Student: The target is a YqcC-like domain-containing protein from Gammaproteobacteria: MRDSAALAAALQELEGELRQWGLWSLEPPSAAQLASEAPFCADTLAFEQWLQWVFIPQVNQLLATGASLPGPCALRPMGEQAFVHLGRRQTGLLAVLARIDRHASTLVD

The starting design is a 79-residue minibinder: SLSPEERIRLLAQLGLFTPEEALIGFRPAFERLLRRAEEKNPERAEEIRREYEGVGRDPVEEAAALYRLVRELRAIARQ

In silico complex, binder last:
Amino acid sequence: MRDSAALAAALQELEGELRQWGLWSLEPPSAAQLASEAPFCADTLAFEQWLQWVFIPQVNQLLATGASLPGPCALRPMGEQAFVHLGRRQTGLLAVLARIDRHASTLVD
Amino acid sequence: SLSPEERIRLLAQLGLFTPEEALIGFRPAFERLLRRAEEKNPERAEEIRREYEGVGRDPVEEAAALYRLVRELRAIARQ
Repeated sequence: MRDSAALAAALQELEGELRQWGLWSLEPPSAAQLASEAPFCADTLAFEQWLQWVFIPQVNQLLATGASLPGPCALRPMGEQAFVHLGRRQTGLLAVLARIDRHASTLVD
Repeated sequence: SLSPEERIRLLAQLGLFTPEEALIGFRPAFERLLRRAEEKNPERAEEIRREYEGVGRDPVEEAAALYRLVRELRAIARQ
């Protein structure tokens, strides 16, 4: 119970961090980009696009229906690769990703 | 509930799989993008290929490396 509320709050914090640093976009990726079979849509999306348009909506939908997560979550390592160019700004983003990883791990089947 | 195919697709979309499972998706993406990048910047594409060949056999290390390299190849292919 508390862990699902904590995850939802962390997703809101992630949106706030993405907006703060100009990483939140208004225009959705194309259907072809979203149909990628690569992990994180790495061949078609930037990591922040994947977070905004795939990860956040899907996890929020799972939480809204009471569903468990279908597998483990390892966003922080991916963020370390994706956000290296942001310098010190990445600290808050990575901290939120780590919290998401931790809370999500308690909600896996 | 989800069919097995729907579960696999959802896991891939959410990045929710083991390093071994991630490699199933990353390796073909790497190969496709490498070919496209070779057309745009053959010298850099060859450097990336060599970097991948030097990655150890640990699935975690390989998946992390491929995530980085696929993204770089994507940037080259879009030039």

How does it sit?

Tutor: The structures are models, so every effect on binding is predicted rather than measured. Binder helix 1 meets target Trp50, Gln58 and Pro70, and the following loop lays Leu16 along target Pro70 to Cys73. Helix 2 rests Phe26 on target Pro39 and Phe40, while helix 4 sets Tyr67 against target Phe40, Ala42, Met78 and Gln81. This design is our template until a variant outranks it.

Student: What if the binder takes leucine 11 to histidine, leucine 16 to glycine, glycine 25 to methionine and alanine 64 to methionine?

Tutor: That is a predicted loss, with no reliable placement. Binder Leu11 and Leu16 both cover target Pro70 in the template, so losing their nonpolar surface may contribute.

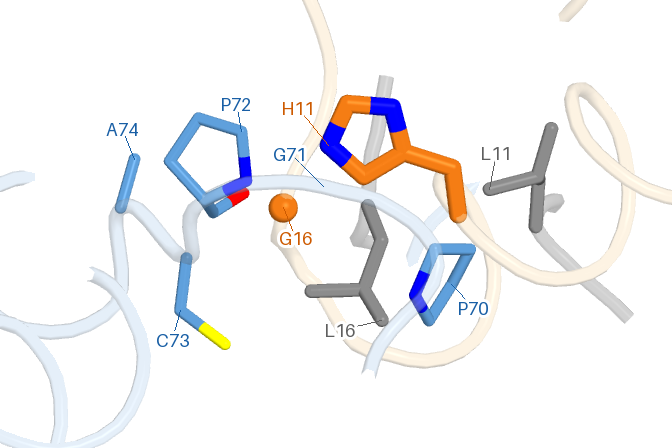
Leucine 16 to glycine and leucine 11 to histidine, old side chains gray and new orange, beside target Pro70 to Ala74 in blue. These views use one predicted model apiece and draw its polar contacts as dashes; a bond that most other predictions lack is treated as absent in the text.

Student: And glutamate 6 to serine, leucine 16 to phenylalanine, glutamate 21 to alanine and valine 70 to isoleucine?

Tutor: Predicted binding is about unchanged. Binder Phe16 reaches target Phe55, Val59 and Leu62, while Ile70 keeps target Ala42 but leaves Asp43. The other two positions make no lasting contact.

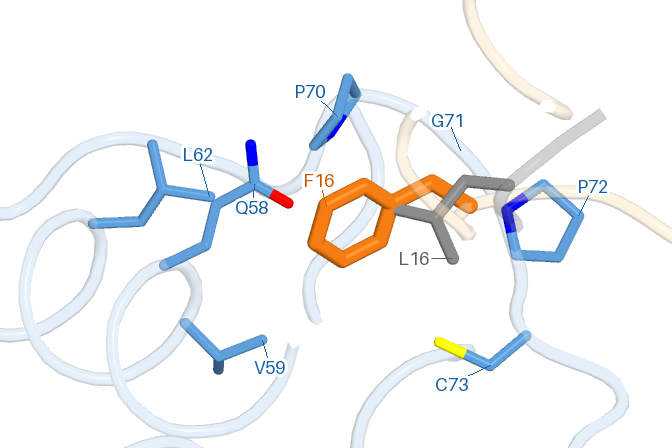
Leucine 16 to phenylalanine near target Val59, Leu62 and Pro70.

Student: What about leucine 16 to phenylalanine with glycine 25 to arginine?

Tutor: Again the prediction stays level. The ring adds target Phe55 and Val59, and binder Arg25 leans on target Pro39, so more contact need not mean a better design.

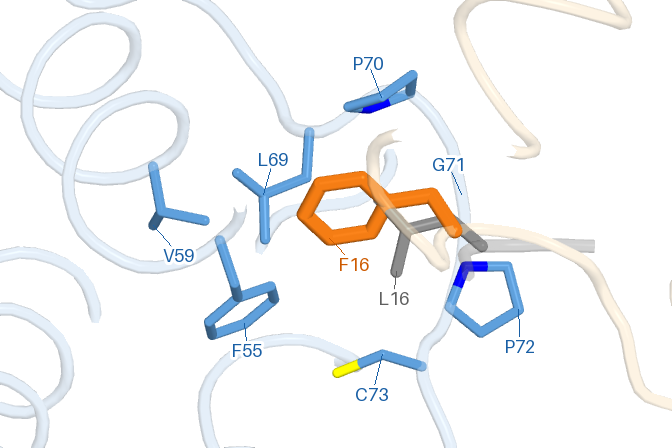
Leucine 16 to phenylalanine among target Phe55, Val59 and Leu69 to Cys73.

Student: Phenylalanine 17 to alanine with alanine 22 to tyrosine?

Tutor: A large predicted gain, and this becomes the template. Binder residue 17 leaves target Pro39 and forms a backbone-to-backbone hydrogen bond with target Pro72. On helix 2, Tyr22 reaches target Phe40, where alanine only grazed Pro39. Relocating the aromatic bulk may let the loop settle, though neither replacement is isolated.

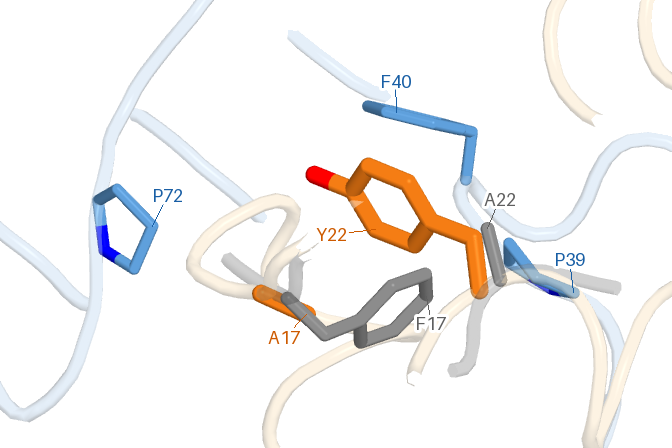
Alanine 22 to tyrosine and phenylalanine 17 to alanine, with target Pro39, Phe40 and Pro72.

Student: How do leucine 14 to phenylalanine, phenylalanine 26 to histidine, leucine 33 to phenylalanine and tyrosine 67 to phenylalanine fare?

Tutor: They are predicted to weaken binding greatly, leaving no trustworthy pose. All alter interface residues. One possibility is that polar histidine suits target Pro39 and Phe40 less well than binder Phe26 does.

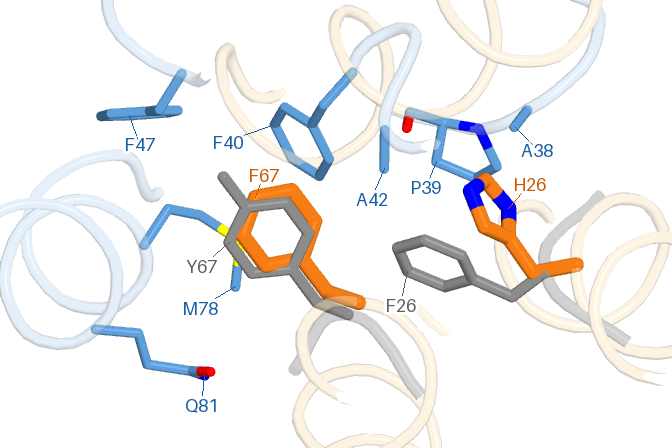
Tyrosine 67 to phenylalanine and phenylalanine 26 to histidine, overlaid on the template's pose near target Pro39, Phe40 and Met78.

Student: Alanine 64 to arginine and tyrosine 67 to arginine?

Tutor: A predicted loss, and the binder sits differently. Its Tyr67 fits against target Phe40, Phe47 and Met78, whereas Arg67 only brushes target Pro70 and Arg64 finds no stable partner. That nonpolar patch probably accommodates charge poorly.

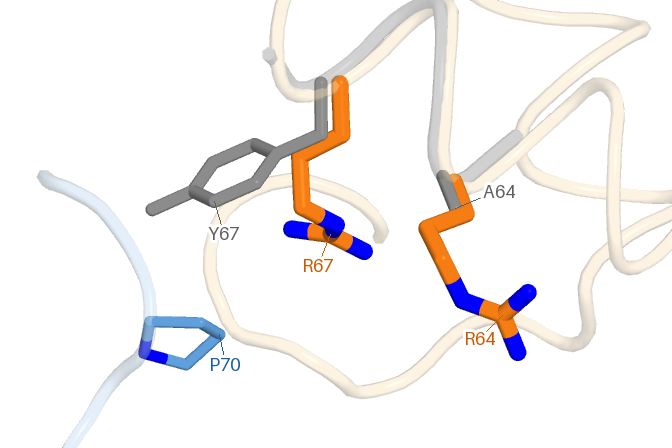
Tyrosine 67 to arginine and alanine 64 to arginine, with target Pro70 and the old binder overlaid on the new pose.

Student: What follows from arginine 9 to histidine and alanine 17 to isoleucine?

Tutor: A large predicted loss, which the contacts don't explain. Binder residue 9 has no steady partner either way, and Ile17 keeps the backbone bond to target Pro72.

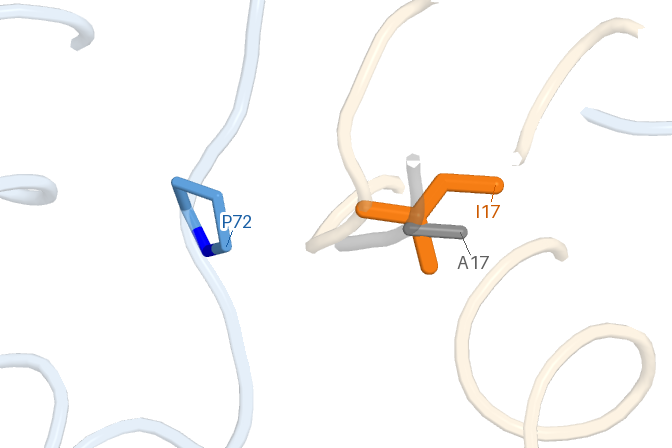
Alanine 17 to isoleucine beside target Pro72.

Student: And leucine 14 to arginine with arginine 74 to tyrosine?

Tutor: This pair is predicted to strengthen binding and is carried forward. Binder Arg14 still lies against target Gln58 and adds a hydrogen bond through its own backbone. Tyr74 on helix 4 keeps the packing against target Asp43 and Thr44 without arginine's hydrogen bonds. Binder Gln13 also gains a backbone bond with target Phe40, so the benefit may be partly indirect.

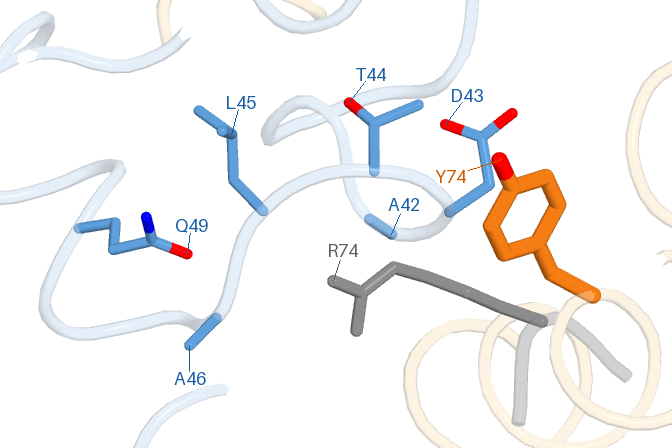
Arginine 74 to tyrosine beside target Ala42 to Ala46.

Student: Suppose we take alanine 17 to phenylalanine and tyrosine 74 to arginine?

Tutor: Predicted binding falls sharply. Binder Arg74 bonds to the backbone of target Ala42 and Leu45, but Phe17 loses the bond to target Pro72, and binder Gln13 loses its bond to target Phe40. Bulk in the loop may unsettle its neighbors.

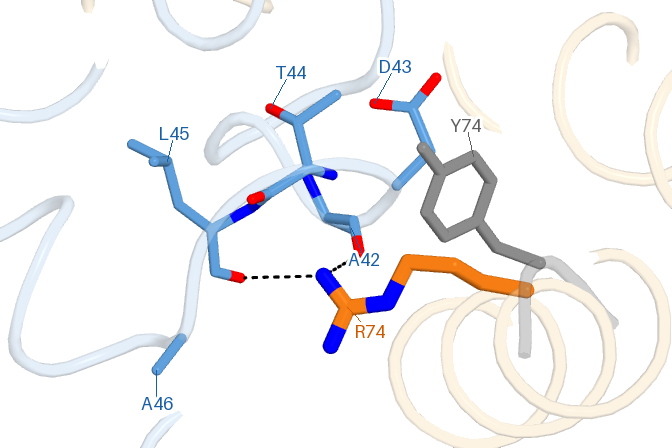
Tyrosine 74 to arginine near target Ala42, Asp43, Thr44 and Leu45.

Student: Arginine 68 to tyrosine and valine 70 to arginine?

Tutor: A large predicted loss, with the placement uncertain. In the template, Arg68 hydrogen-bonds to target Gln81 and Val70 sits against target Ala42 and Asp43. Arginine may be too long for the latter spot, despite the nearby negative charge.

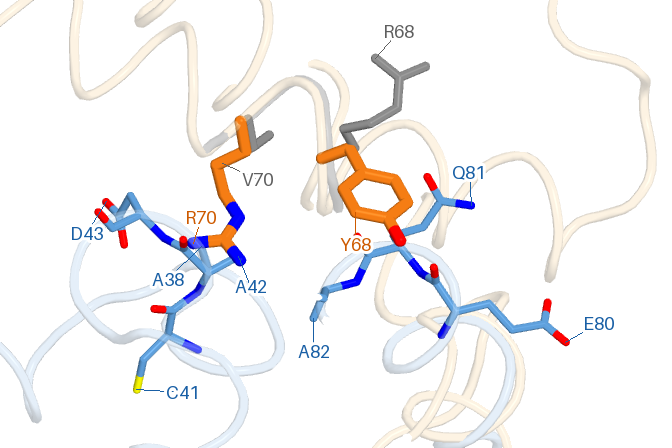
Valine 70 to arginine and arginine 68 to tyrosine, overlaid on the template's pose near target Ala42, Asp43 and Gln81.

Student: What about phenylalanine 26 to methionine and arginine 32 to glutamate?

Tutor: They are predicted to weaken binding substantially, and the pose shifts. Binder Phe26 covers target Pro39, Phe40 and Met78, while flexible Met26 holds none of them. Binder Glu32 might also be repelled by target Glu37, which the arginine skims.

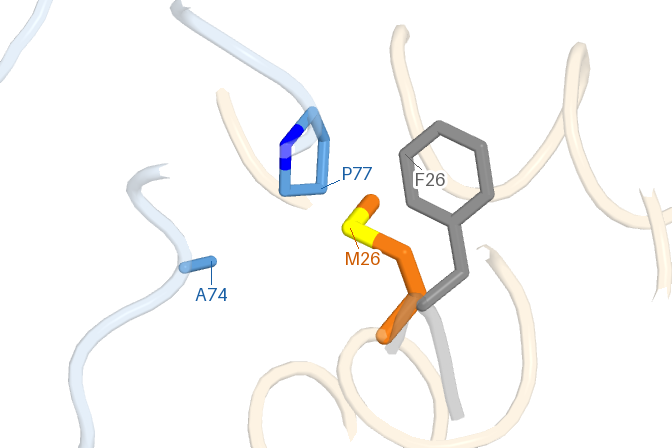
Phenylalanine 26 to methionine, with target Ala74 and Pro77 and the old binder overlaid on the new pose.

Student: Leucine 16 to asparagine and arginine 71 to phenylalanine?

Tutor: The predicted loss is large, and no dependable pose emerges. Asparagine puts a polar group where binder Leu16 covers target Pro70 and Gly71. Phenylalanine cannot supply binder Arg71's hydrogen bonds to the backbone of target Ala42 and Leu45. Either could matter.

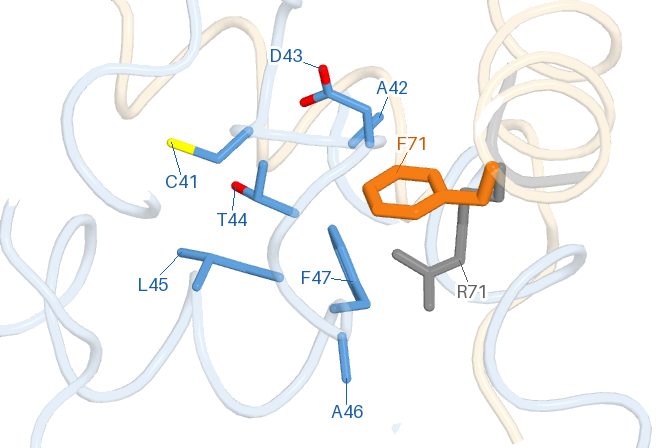
Arginine 71 to phenylalanine, overlaid on the template's pose beside target Cys41 to Phe47.

Student: How about leucine 11 to alanine, glutamine 13 to arginine, alanine 17 to valine and glycine 25 to proline?

Tutor: Together they give a large predicted loss. Binder Arg13 touches target Glu37 but lacks glutamine's bonds to target Leu34, Phe40 and Trp50. Binder Ala11 and Val17 keep their partners. Pro25 meets target Pro39, though proline may strain helix 2.

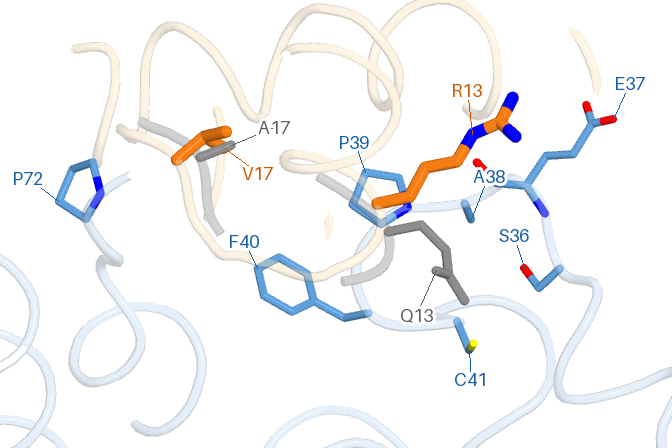
Glutamine 13 to arginine and alanine 17 to valine, with target Glu37, Phe40 and Pro72.

Student: And glutamine 13 to arginine, arginine 14 to leucine, valine 70 to isoleucine and tyrosine 74 to alanine?

Tutor: A predicted gain, and all four enter the template. Here binder Arg13 keeps the backbone bond to target Trp50, trading target Leu34 and Phe40 for a bond to Ser36's backbone and contact with oppositely charged Glu37. Binder Leu14 still meets target Gln58, without the hydrogen bond. On helix 4, Ile70 retains target Ala42 and Asp43, and Ala74 keeps only target Asp43. No single replacement can take the credit.

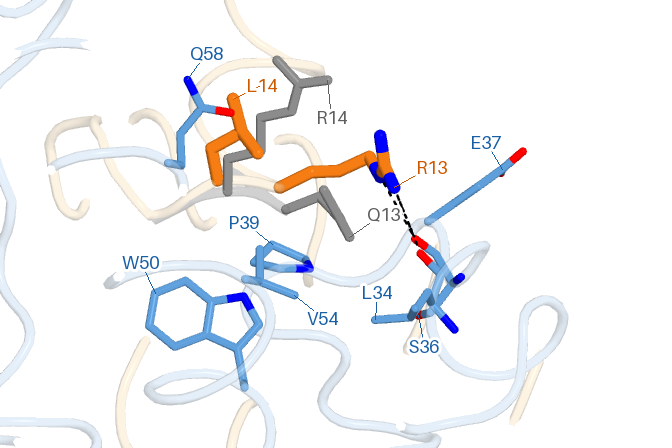
Glutamine 13 to arginine and arginine 14 to leucine, with target Ser36, Glu37, Trp50 and Gln58.

Student: Alanine 17 to phenylalanine with isoleucine 70 to threonine?

Tutor: Binding is predicted to weaken greatly. The binder's smaller, more polar Thr70 hardly reaches target Ala42 and Asp43. Phe17 keeps the bond to target Pro72 this time, so any cost of its bulk lies elsewhere.

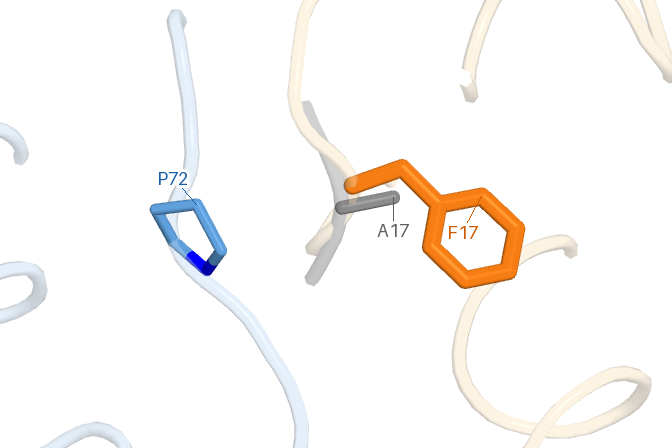
Alanine 17 to phenylalanine beside target Pro72.

Student: What of arginine 7 to tyrosine, glycine 15 to leucine, threonine 18 to leucine and glycine 25 to phenylalanine?

Tutor: A large predicted loss. The binder's loop residue Gly15 lies close to target Phe40, Trp50 and Phe55. Leucine there presses on Phe40, and binder Arg13 loses target Ser36 and Glu37, which suggests crowding. The other replaced positions keep their neighbors.

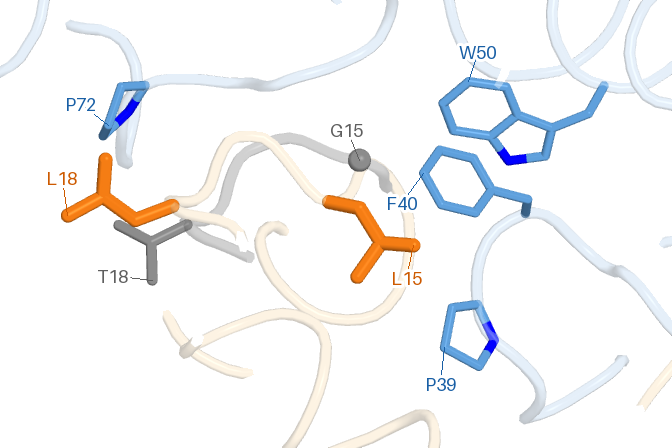
Glycine 15 to leucine and threonine 18 to leucine, with target Phe40, Trp50 and Pro72.

Student: Arginine 13 to valine and alanine 64 to isoleucine?

Tutor: The prediction hardly moves, so the template stays. Binder Val13 loses the bond to target Ser36 but keeps target Glu37 and the backbone bond to Trp50. Binder Ile64 touches target Pro77 and Gln81, as alanine does.

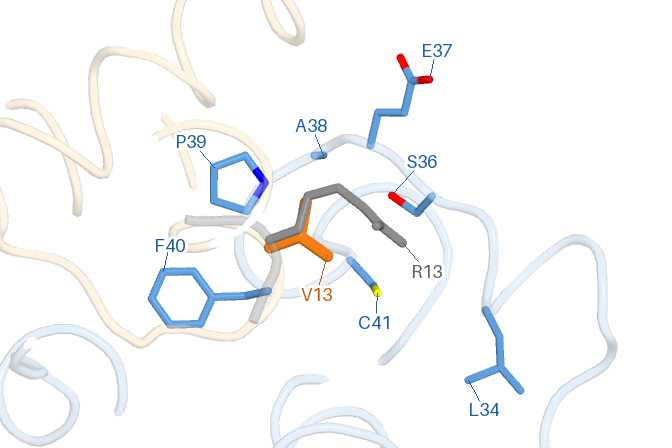
Arginine 13 to valine near target Ser36 and Glu37.

Student: And alanine 17 to methionine with tyrosine 67 to phenylalanine?

Tutor: That pair is a predicted loss. Both positions keep their contacts, leaving the cause unclear, although binder Arg13 and Arg71 lose bonds to target Ser36 and Ala42, respectively.

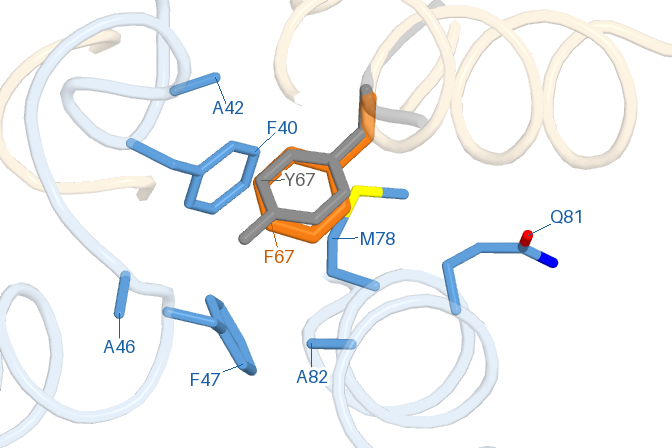
Tyrosine 67 to phenylalanine among target Phe40, Phe47, Met78 and Gln81.

Student: Glycine 15 to tyrosine and tyrosine 22 to leucine?

Tutor: They are predicted to weaken binding considerably. Binder Tyr15 brings bulk against target Phe40 and Trp50. Binder Leu22 keeps target Phe40 but loses target Met78 and Ala74, including the hydrogen bond to Ala74's backbone. Crowding and lost reach may both contribute.

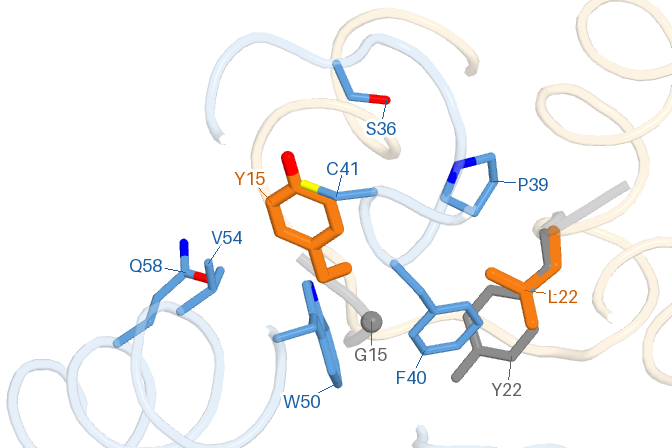
Glycine 15 to tyrosine and tyrosine 22 to leucine, with target Pro39, Phe40 and Trp50.

Student: Which design ranks highest overall?

Tutor: The current template, a large predicted gain over the start with a confidently modeled interface. It carries Arg13, Ala17, Tyr22, Ile70 and Ala74: SLSPEERIRLLARLGLATPEEYLIGFRPAFERLLRRAEEKNPERAEEIRREYEGVGRDPVEEAAALYRLIRELAAIARQ

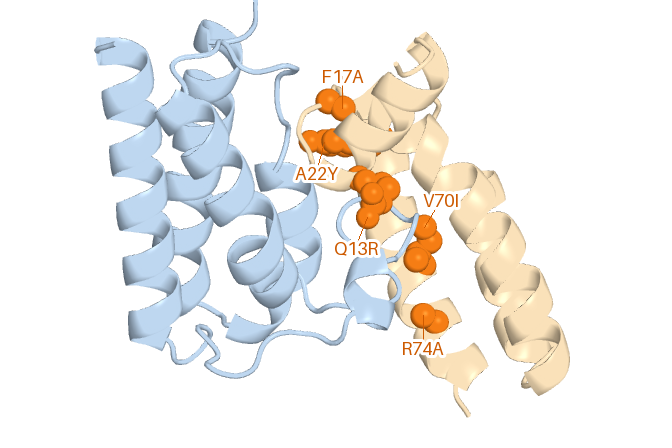
The final complex, target pale blue and binder pale orange, with side chains that differ from the start as orange spheres.

Student: So what does this target want from a binder?

Tutor: The predictions favor aromatic side chains at binder positions 22, 26 and 67 around target Phe40 and Met78, with Tyr22 also bonding to the target backbone. In the binder loop they favor tiny Gly15, leucine or phenylalanine at 16, and Ala17 with its backbone paired to target Pro72. On helix 4 they favor valine or isoleucine at 70, with Arg68 bonding to target Gln81 and Arg71 to the backbone of target Ala42 and Leu45. Binder positions 13, 14 and 74 appear more tolerant.

They disfavor bulk at binder positions 15 and 17, polar side chains at 16 and 70, and giving up the aromatic residues above. Since the replacements come in groups, each preference remains an inference.